# Fitting an antibody to a bacterial nucleoid-associated protein

The target is SAMN00768000_1079, a nucleoid-associated protein from bacteria. The site is a largely helical surface, rich in charged side chains, that extends across a short loop onto a strand.

Target sequence: MGFNANNMQKMMKQVQKMQQDMARVQEELQHEMVEVETGGVVKAVFNGHGEIQSITIQPEAVDPSDVEMLQDLILAAVREGQKKSQELASSRLNDVTKGMNLPNIPGLM

The binder is an antibody Fv, a pair of heavy-chain and light-chain variable domains.

Starting sequences: VH: QITLKESGPTLVKPTQTLTLTCTVSGFSLDDDRVHWIRQPPGKALEWLGVISSRGSYLYNAAFMSRLTITKDNSKNQVVLTMNNMDPVDTATYYCARSDNPDYPFDYWGQGTLVTVSS VL: DIQMTQSPSSLSASVGDRVTITCKASQDIGFFLAWYQQKPGKAPKLLIYDAEFNETGVPDRFSGSGYGTDFTFTISSLQPEDIATYFCQQDSSRPWTFGQGTKLEIK

The two are predicted to dock like this:
């Protein structure tokens, strides 16, 4: 066991910073945006909490005789948007831990 | 060597759209965030927004109705577009890099003065 | 928006003096504070991040401290090359905001 007071204080500050960074990231993800576009004609915007913010459909995508094509384009945009939102959240949280230099404390790992 | 350089017009008329380009070197837009910050003459710096390595964006609410930040990783460029310019938007505009998870701006461009005047 | 208030707005001191600049946030920002040096006609240079850590290459005479709302920046022994404007910046919540700066001059 190689504990000493300086290493313990350093680890405690790093843990506190990580907790504060995670809280900050969670708040910011509500306002951070990703965009997806399918077929050049359907665009969706999601925040980092998986919430759809807008959907935009170009008029040329609207064909009353082929509603199934429009449904497929919308579904693809929504699925891709949800995926990108999840990836944004995961990336932001990974970045918080990437910036940490946690001390190697035997028995705590 | 990490560098950022702003380029674009130095004079814009009121109501026109400003487009500034930040050309980066020495780091990848796949890895780091790029911010736009401006400094009006004699005033404090103002953060405008950021685009992440993955292309997500976050804007200052005071500007979000007329602000767009985009990037082209293959060209090493980040582009600021700001609509409906007004004389109060006269400022030196900077692009700057930040590391994840820290948001301090560790590398800055030299800045470009944009004057909005008739 | 979180307001950052610096004090003093200007300061004149002699080489070798200890210089102290304060920054106050309008709400709790934890450790999320940076200090910058800006020389005339130049981009800002990051000196201190997370309230207390020196950026790489920044001399030990520069230091920062504080937590929550009250923060201090210190130059332990002023050097001639330290003539600049110094300002704080919070990165706790958007928009990231800056103090108006402290202009430092040498007598």
């Amino acid at each position: 066991m190689g504990f000493n007071a300086n290493n313990m204080q350093k680890m405690m500050k790093q843990v506190q910073k990580m907790q504060q960074d995670m809280a900050r990231v969670q708040e910011e993800l509500q306002h951070e945006m990703v965009e997806v576009e399918t077929g050049g004609v359907v665009k969706a915007v999601f925040n980092g909490h998986g919430e759809i913010q807008s959907i935009t459909i170009q008029p040329e995508a609207v064909d009353p005789s082929d509603v199934e094509m429009l449904q497929d384009l919308i579904l693809a945009a929504v699925r891709e948007g949800q995926k990108k939102s999840q990836e944004l959240a995961s990336s932001r949280l990974n970045d918080v831990t990437k910036g940490m230099n946690l001390p190697n404390i035997p028995g705590l790992m | 060597q990490i560098t950022l350089k702003e380029s674009g017009p130095t004079l814009v008329k009121p109501t026109q759209t400003l487009t500034l380009t930040c050309t980066v070197s020495g780091f990848s837009l796949d890895d780091d965030r790029v911010h736009w910050i401006r400094q009006p003459p004699g005033k404090a710096l103002e953060w405008l927004g950021v685009i992440s390595s993955r292309g997500s964006y976050l804007y200052n609410a005071a500007f979000m109705s007329r602000l767009t930040i985009t990037k082209d990783n293959s060209k090493n460029q980040v582009v600021l577009t700001m609509n409906n310019m007004d004389p109060v938007d006269t400022a030196t505009y900077y692009c700057a890099r930040s590391d994840n998870p820290d948001y301090p701006f560790d590398y800055w461009g030299q800045g470009t003065l944009v004057t909005v005047s008739s | 928006d979180i307001q950052m208030t610096q004090s003093p707005s200007s300061l004149s001191a002699s080489v070798g003096d200890r210089v102290t600049i304060t920054c106050k946030a309008s709400q709790d920002i934890g450790f999320f504070l940076a200090w910058y040096q800006q020389k005339p006609g130049k981009a800002p240079k990051l000196l201190i991040y997370d309230a207390e850590f020196n950026e790489t290459g920044v001399p030990d005479r520069f230091s920062g401290s504080g937590y929550g709302t009250d923060f201090t920046f210190t130059i332990s022994s002023l050097q001639p090359e330290d003539i600049a404007t110094y300002f704080c910046q919070q990165d706790s919540s958007r928009p990231w905001t800056f103090g108006q700066g402290t202009k430092l001059e040498i007598k």

Residues are numbered sequentially along each chain, not by an antibody convention. All structures and binding effects described here are computed, not measured.

At the start, the light chain faces a target helix carrying Lys13, Lys17, Arg24 and Glu28. The heavy-chain CDR-H2 loop meets the target from His31 to Glu35, and CDR-H3 reaches target Asp95 and Val96. Each step makes one or more replacements in the working design, the best so far, and is judged against it.

## CDR-L1 on the helix, CDR-H2 at the strand

Step 1 combines heavy-chain Tyr103Asn with light-chain Phe31Trp and Phe32Asp. The tyrosine has no consistent target partner, while Phe31 rests on target Gln16 and Gln20, and Phe32 on target Gln20, Asp21 and Arg24. The combination is predicted to be tolerated, without gain, and is not kept. The tryptophan lies against target Lys13, Gln16 and Lys17, and the aspartate forms a salt bridge with that Lys17 but sits near the like-charged Asp21. Elsewhere, heavy-chain Tyr57 loses target Glu35, so gains and losses may cancel.

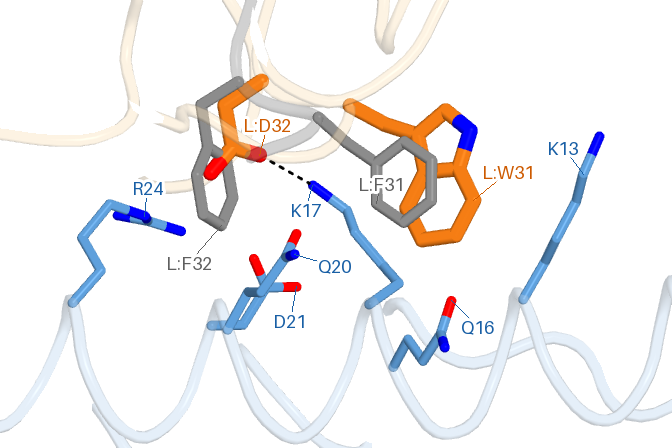
Light-chain Phe31Trp and Phe32Asp beside target Lys13, Gln16, Lys17, Gln20, Asp21 and Arg24, with old side chains gray, new ones orange and target residues blue. Throughout, dashed lines are the polar contacts of just the one model drawn; the text counts only contacts that most of the models share.

Step 2 pairs heavy-chain Ser56Met with light-chain Phe31Ser. Ser56 hydrogen-bonds to target Glu32 and nestles against it and target Leu88; Phe31 covers target Gln16 and Gln20. By the model, the variant is far less likely to bind, and it is dropped. No reliable arrangement on the target emerges, so its new contacts are unknown. Crowding by methionine or loss of the aromatic ring could be responsible.

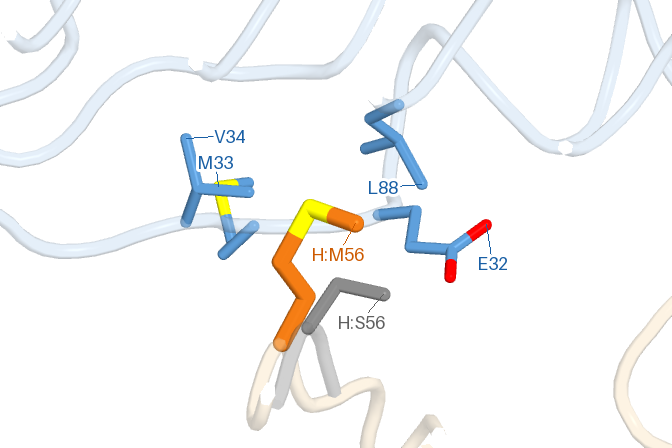
Heavy-chain Ser56Met with target Glu32, Met33, Val34 and Leu88.

Step 3 makes one replacement, heavy-chain Tyr57Gly. This tyrosine shares a backbone hydrogen bond with target Met33, lies against Met33 and Glu35, and hydrogen-bonds to the latter. The change is predicted to be severely damaging, so tyrosine stays. The variant's placement is uncertain. Glycine could still make the backbone bond, which suggests that the side chain matters, both for covering the strand and perhaps for steadying the loop.

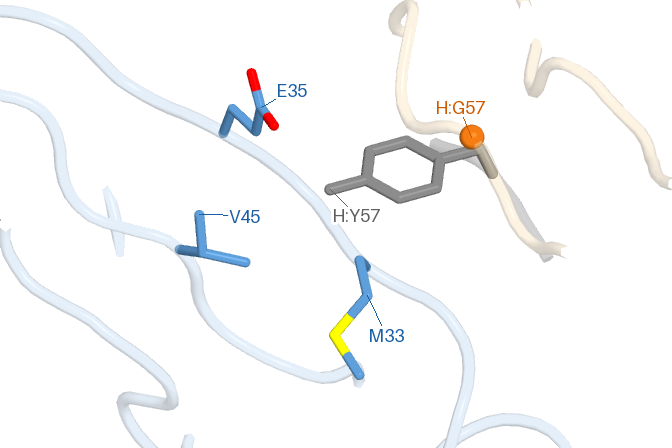
Heavy-chain Tyr57Gly with target Met33, Glu35 and Val45.

## Around target Arg24, Glu32 and Glu35

Step 4 tries light-chain Asp91Tyr. The aspartate holds target Arg24 through a salt bridge and a backbone hydrogen bond. The modelled likelihood of binding hardly moves, and the working design is unchanged. Tyrosine only grazes target Arg24 and Glu28, so the original salt bridge appears dispensable, however attractive it looks.

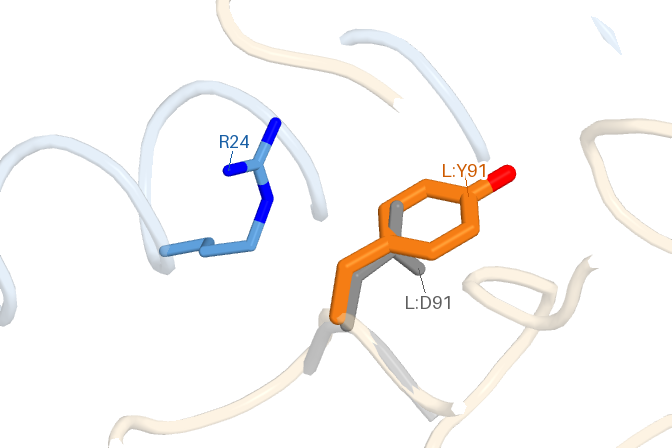
Light-chain Asp91Tyr beside target Arg24.

Step 5 is heavy-chain Ser56Arg, replacing the serine that sits against target Glu32 and Leu88. Binding becomes much less likely in the model, and serine is retained. Arginine could in principle pair with the glutamate, but no dependable complex is predicted. The likely lesson is that space here is too limited for a long side chain, even one of complementary charge.

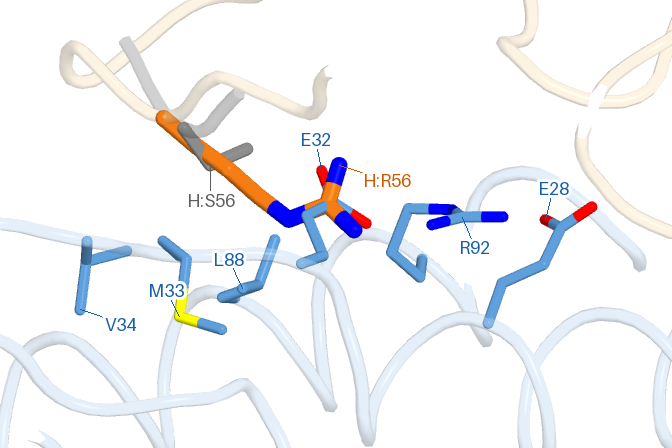
Heavy-chain Ser56Arg among target Glu28, Glu32, Leu88 and Arg92.

Step 6 brings together heavy-chain Tyr57Gln and light-chain Phe32Lys and Asp91Phe. On the target, the old residues respectively contact Met33 and Glu35, cover Gln20, Asp21 and Arg24, and pair with Arg24. The set is predicted to be highly damaging and is discarded. Its contacts cannot be read with confidence. Losing the tyrosine may be enough, as in step 3, although the lysine could also be repelled by target Lys17 and Arg24.

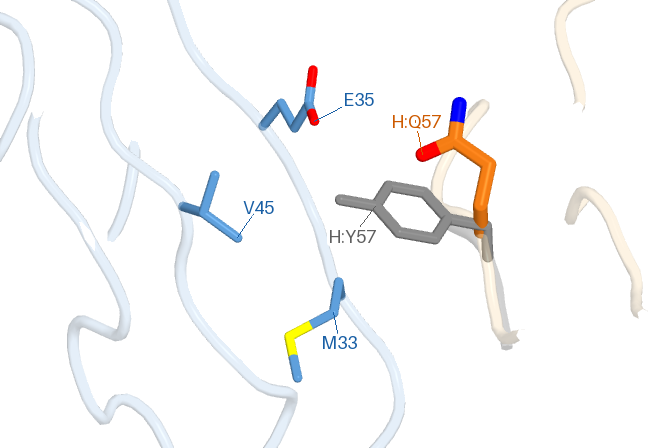
Heavy-chain Tyr57Gln with target Met33, Glu35 and Val45.

Step 7 makes heavy-chain Ser56Phe and Tyr57Phe, at the residues that hydrogen-bond to target Glu32 and Glu35, respectively. The model finds this variant far less likely to bind, and neither replacement is kept. With no settled binding geometry, the cause is open. Bulk at heavy-chain position 56 is a plausible one, so the pair cannot show whether the tyrosine's hydroxyl is needed.

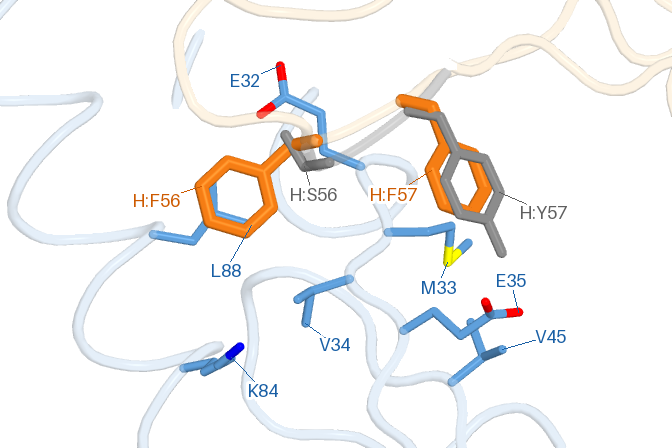
Heavy-chain Ser56Phe and Tyr57Phe with target Glu32, Met33, Glu35 and Leu88.

Step 8 combines heavy-chain Tyr57Arg and Tyr103Glu with light-chain Asp50Thr. Tyr57 lies along the target strand, Tyr103 has no regular partner, and Asp50 forms a salt bridge with target Lys17. Severe damage is predicted, and the working design stands. The variant cannot be placed reliably, perhaps because it gives up both the strand's aromatic cover and a charge pair on the helix.

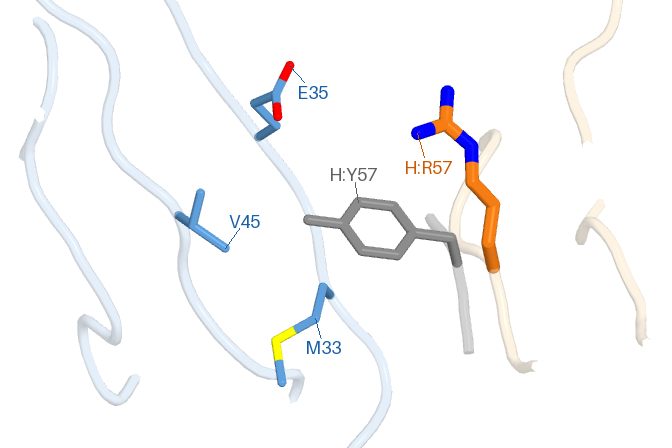
Heavy-chain Tyr57Arg with target Met33, Glu35 and Val45.

Step 9 introduces heavy-chain Asn100Gly and Asp102Ala with light-chain Asp91Lys. Asn100 touches target Asp95, Asp102 sits near the like-charged target Asp21, and Asp91 pairs with target Arg24. This variant is much less likely to bind, by the model, and is set aside. Its position on the target is unresolved. Since step 4 tolerates losing the salt bridge, repulsion between lysine and target Arg24, or a looser CDR-H3, seems a better explanation.

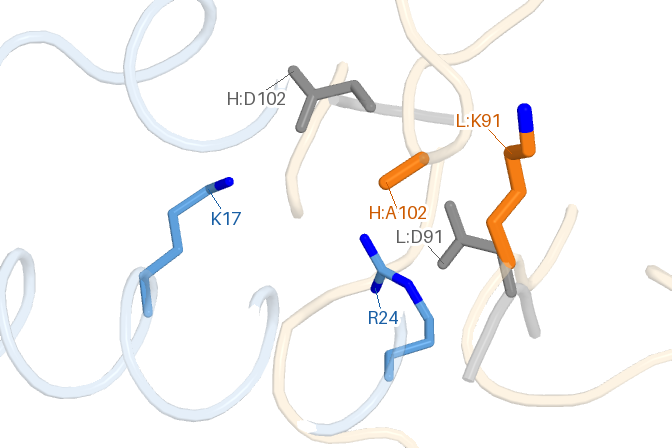
Heavy-chain Asp102Ala and light-chain Asp91Lys with target Lys17 and Arg24.

## Target His31 and the helix leading to it

Step 10 is heavy-chain Leu58Ile, at a residue resting on target His31 and Glu32. The replacement is predicted to be advantageous and enters the working design. Isoleucine lies against target Glu32 alone, so the contacts do not explain the gain. Its side chain branches close to the backbone, which may favor an extended shape beside heavy-chain Tyr57.

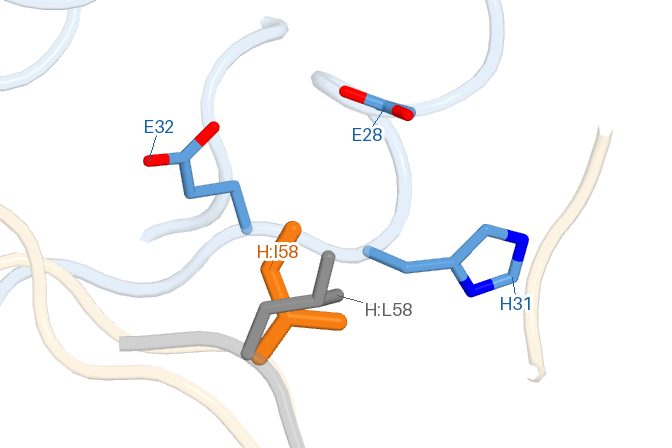
Heavy-chain Leu58Ile beside target Glu28, His31 and Glu32.

Step 11 joins heavy-chain Ser56Lys to light-chain Phe32Ser and Arg94His. Ser56 meets target Glu32 and Leu88, and Phe32 covers target Gln20, Asp21 and Arg24. Arg94 now lies against target Glu28 and His31, hydrogen-bonding to the histidine. The modelled chance of binding falls sharply, and the set is dropped. No trustworthy contacts emerge, but lysine at heavy-chain position 56 may repeat the difficulty seen with arginine.

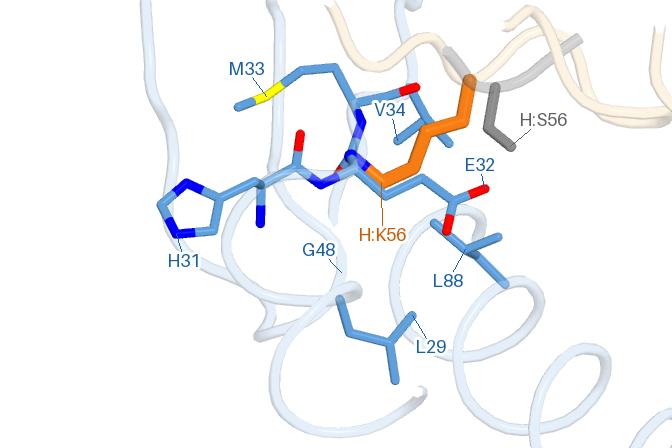
Heavy-chain Ser56Lys among target His31, Glu32, Met33, Val34 and Leu88.

Step 12 makes heavy-chain Pro101Glu with light-chain Glu52Val and Asp91Gln. Pro101 and Asp91 both have backbone hydrogen bonds to target Arg24, with Asp91 adding its salt bridge, while Glu52 pairs with target Lys13. Together the replacements are predicted to be very damaging, and none is kept. The complex is too uncertain to interpret. Removing two charge pairs, or adding an acid near target Asp21 and Asp95, could contribute.

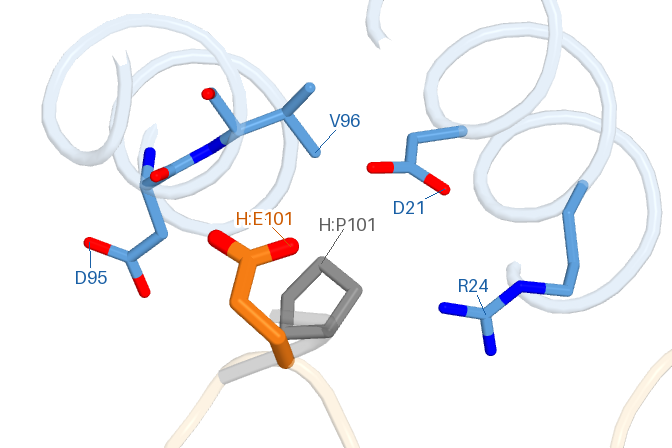
Heavy-chain Pro101Glu with target Asp21, Arg24, Asp95 and Val96.

Step 13 combines heavy-chain Pro101Ser with light-chain Phe32Asp and Arg94Leu. On the target, the proline's backbone bonds to Arg24, the phenylalanine covers Gln20, Asp21 and Arg24, and the arginine contacts Glu28 and His31. By the model, the variant is more likely to bind, and all three replacements carry forward.

Serine only brushes target Arg24, aspartate bridges to target Lys17 despite nearby Asp21, and leucine lies against target Glu28 and His31. Light-chain Trp96 gains contact with target Arg24 and Glu28, while light-chain Phe31 trades its packing on target Gln20 for a backbone hydrogen bond. The new salt bridge may help, but it also forms in step 1 without net gain, so the credit belongs to the set.

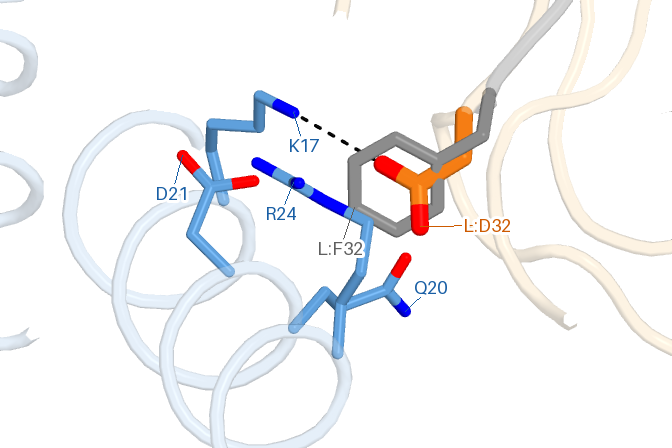
Light-chain Phe32Asp beside target Lys17, Gln20, Asp21 and Arg24.

## The CDR3 loops and their neighbors

Step 14 tries heavy-chain Pro104His, where proline makes no lasting target contact. The replacement is predicted to be tolerated but no better, so proline remains. Histidine also finds no steady partner, probably explaining the indifference, although heavy-chain Ser101 gains a backbone hydrogen bond to target Arg24.

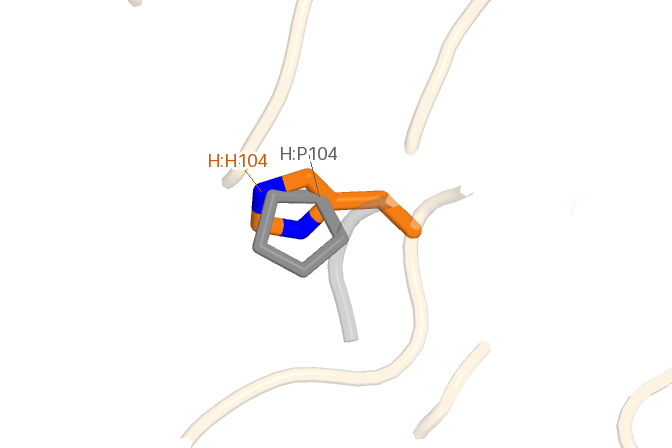
Heavy-chain Pro104His, with no target residue near enough to be drawn.

Step 15 pairs heavy-chain Ser101Arg and Tyr103Leu. The serine skims target Arg24, against which the tyrosine now rests. Binding is about equally likely in the model, and the pair is not adopted. Arginine reaches target Gly99, leucine maintains the contact with target Arg24, and light-chain Tyr67 gains a hydrogen bond to target Gln16. An aliphatic side chain can apparently stand in for the ring in this setting.

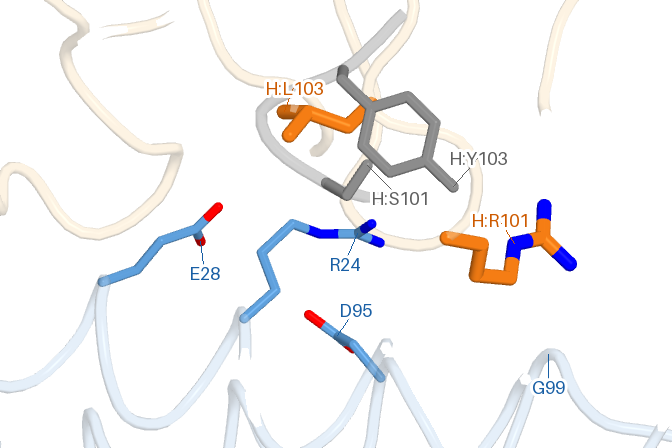
Heavy-chain Ser101Arg and Tyr103Leu with target Arg24, Glu28, Asp95 and Gly99.

Step 16 makes light-chain Asp91Gly and Trp96Leu. By now the aspartate has only glancing contact with target Arg24, while the tryptophan lies against target Arg24 and Glu28. The pair is predicted to be advantageous and joins the working design.

Glycine scarcely meets target Arg24, and leucine has no consistent partner. Light-chain Phe31 loses its contacts with target Lys17 and Gln20, and light-chain Leu94 loses target His31, but heavy-chain Ser101 gains a backbone hydrogen bond to target Arg24. That bond brings no gain in step 14, so these contacts leave the result unexplained. Smaller side chains may give CDR-H3 room to settle against the helix.

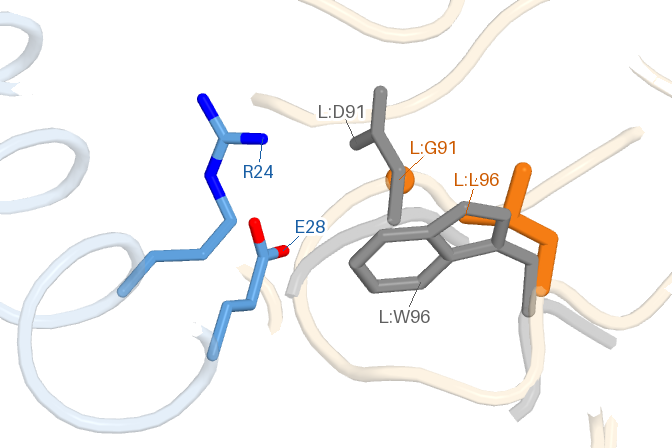
Light-chain Asp91Gly and Trp96Leu with target Arg24 and Glu28.

Step 17 combines heavy-chain Ser56Asn, Ile58Glu and Tyr103Ser. Ser56 contacts target Glu32 and Leu88, and Ile58 rests on target His31 and Glu32. Tyr103 now covers target Arg24 and Glu28 and hydrogen-bonds to the glutamate. The model makes binding far less likely, and the working design is retained. No convincing complex forms. Plausible causes include crowding by asparagine, a new acid beside target Glu32, and loss of the tyrosine's contacts.

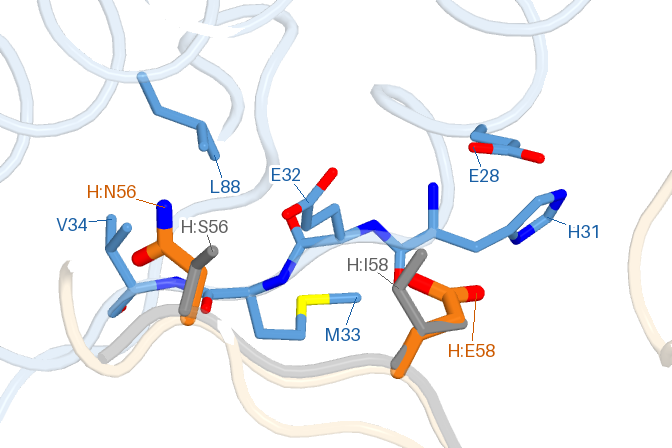
Heavy-chain Ser56Asn and Ile58Glu with target Glu28, His31, Glu32 and Leu88.

## The whole interface

The best design overall comes from step 16 and is, by the model, far more likely to bind than the start. It carries heavy-chain Leu58Ile and Pro101Ser, and light-chain Phe32Asp, Asp91Gly, Arg94Leu and Trp96Leu. Its interface is predicted with confidence.

Final sequences: VH: QITLKESGPTLVKPTQTLTLTCTVSGFSLDDDRVHWIRQPPGKALEWLGVISSRGSYIYNAAFMSRLTITKDNSKNQVVLTMNNMDPVDTATYYCARSDNSDYPFDYWGQGTLVTVSS VL: DIQMTQSPSSLSASVGDRVTITCKASQDIGFDLAWYQQKPGKAPKLLIYDAEFNETGVPDRFSGSGYGTDFTFTISSLQPEDIATYFCQQGSSLPLTFGQGTKLEIK

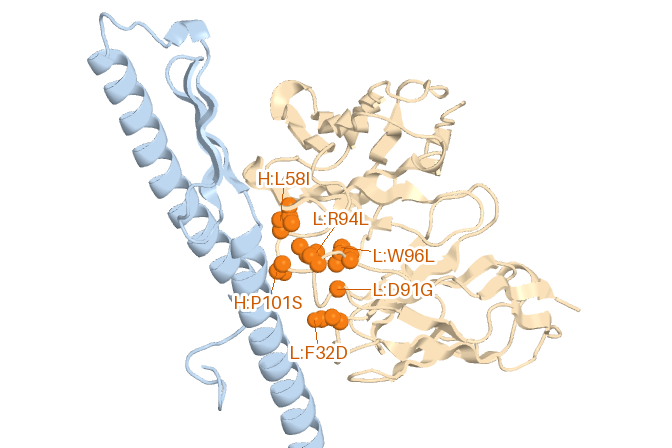
The final complex, with the target pale blue, the binder pale orange and side chains that differ from the start as orange spheres.

At the target's loop and strand, the predictions favor a closely fitted heavy-chain CDR-H2: small, polar Ser56 against target Glu32 and Leu88, aromatic Tyr57 along target Met33 and Glu35, and isoleucine over leucine at position 58. Single replacements support each of these preferences.

Along the helix, they favor acidic light-chain residues facing lysines, with Asp32 and Asp50 at target Lys17 and Glu52 at target Lys13. Around target Arg24 and Glu28, the favored arrangement has heavy-chain Ser101 and Tyr103 supplying hydrogen bonds, alongside uncharged light-chain Gly91, Leu94 and Leu96. These preferences rest on combined replacements and are less certain individually.

The predictions argue most clearly against enlarging heavy-chain Ser56 or removing the ring of heavy-chain Tyr57. More tentatively, they discourage a positive charge at light-chain position 91 and acids at heavy-chain positions 58 and 101.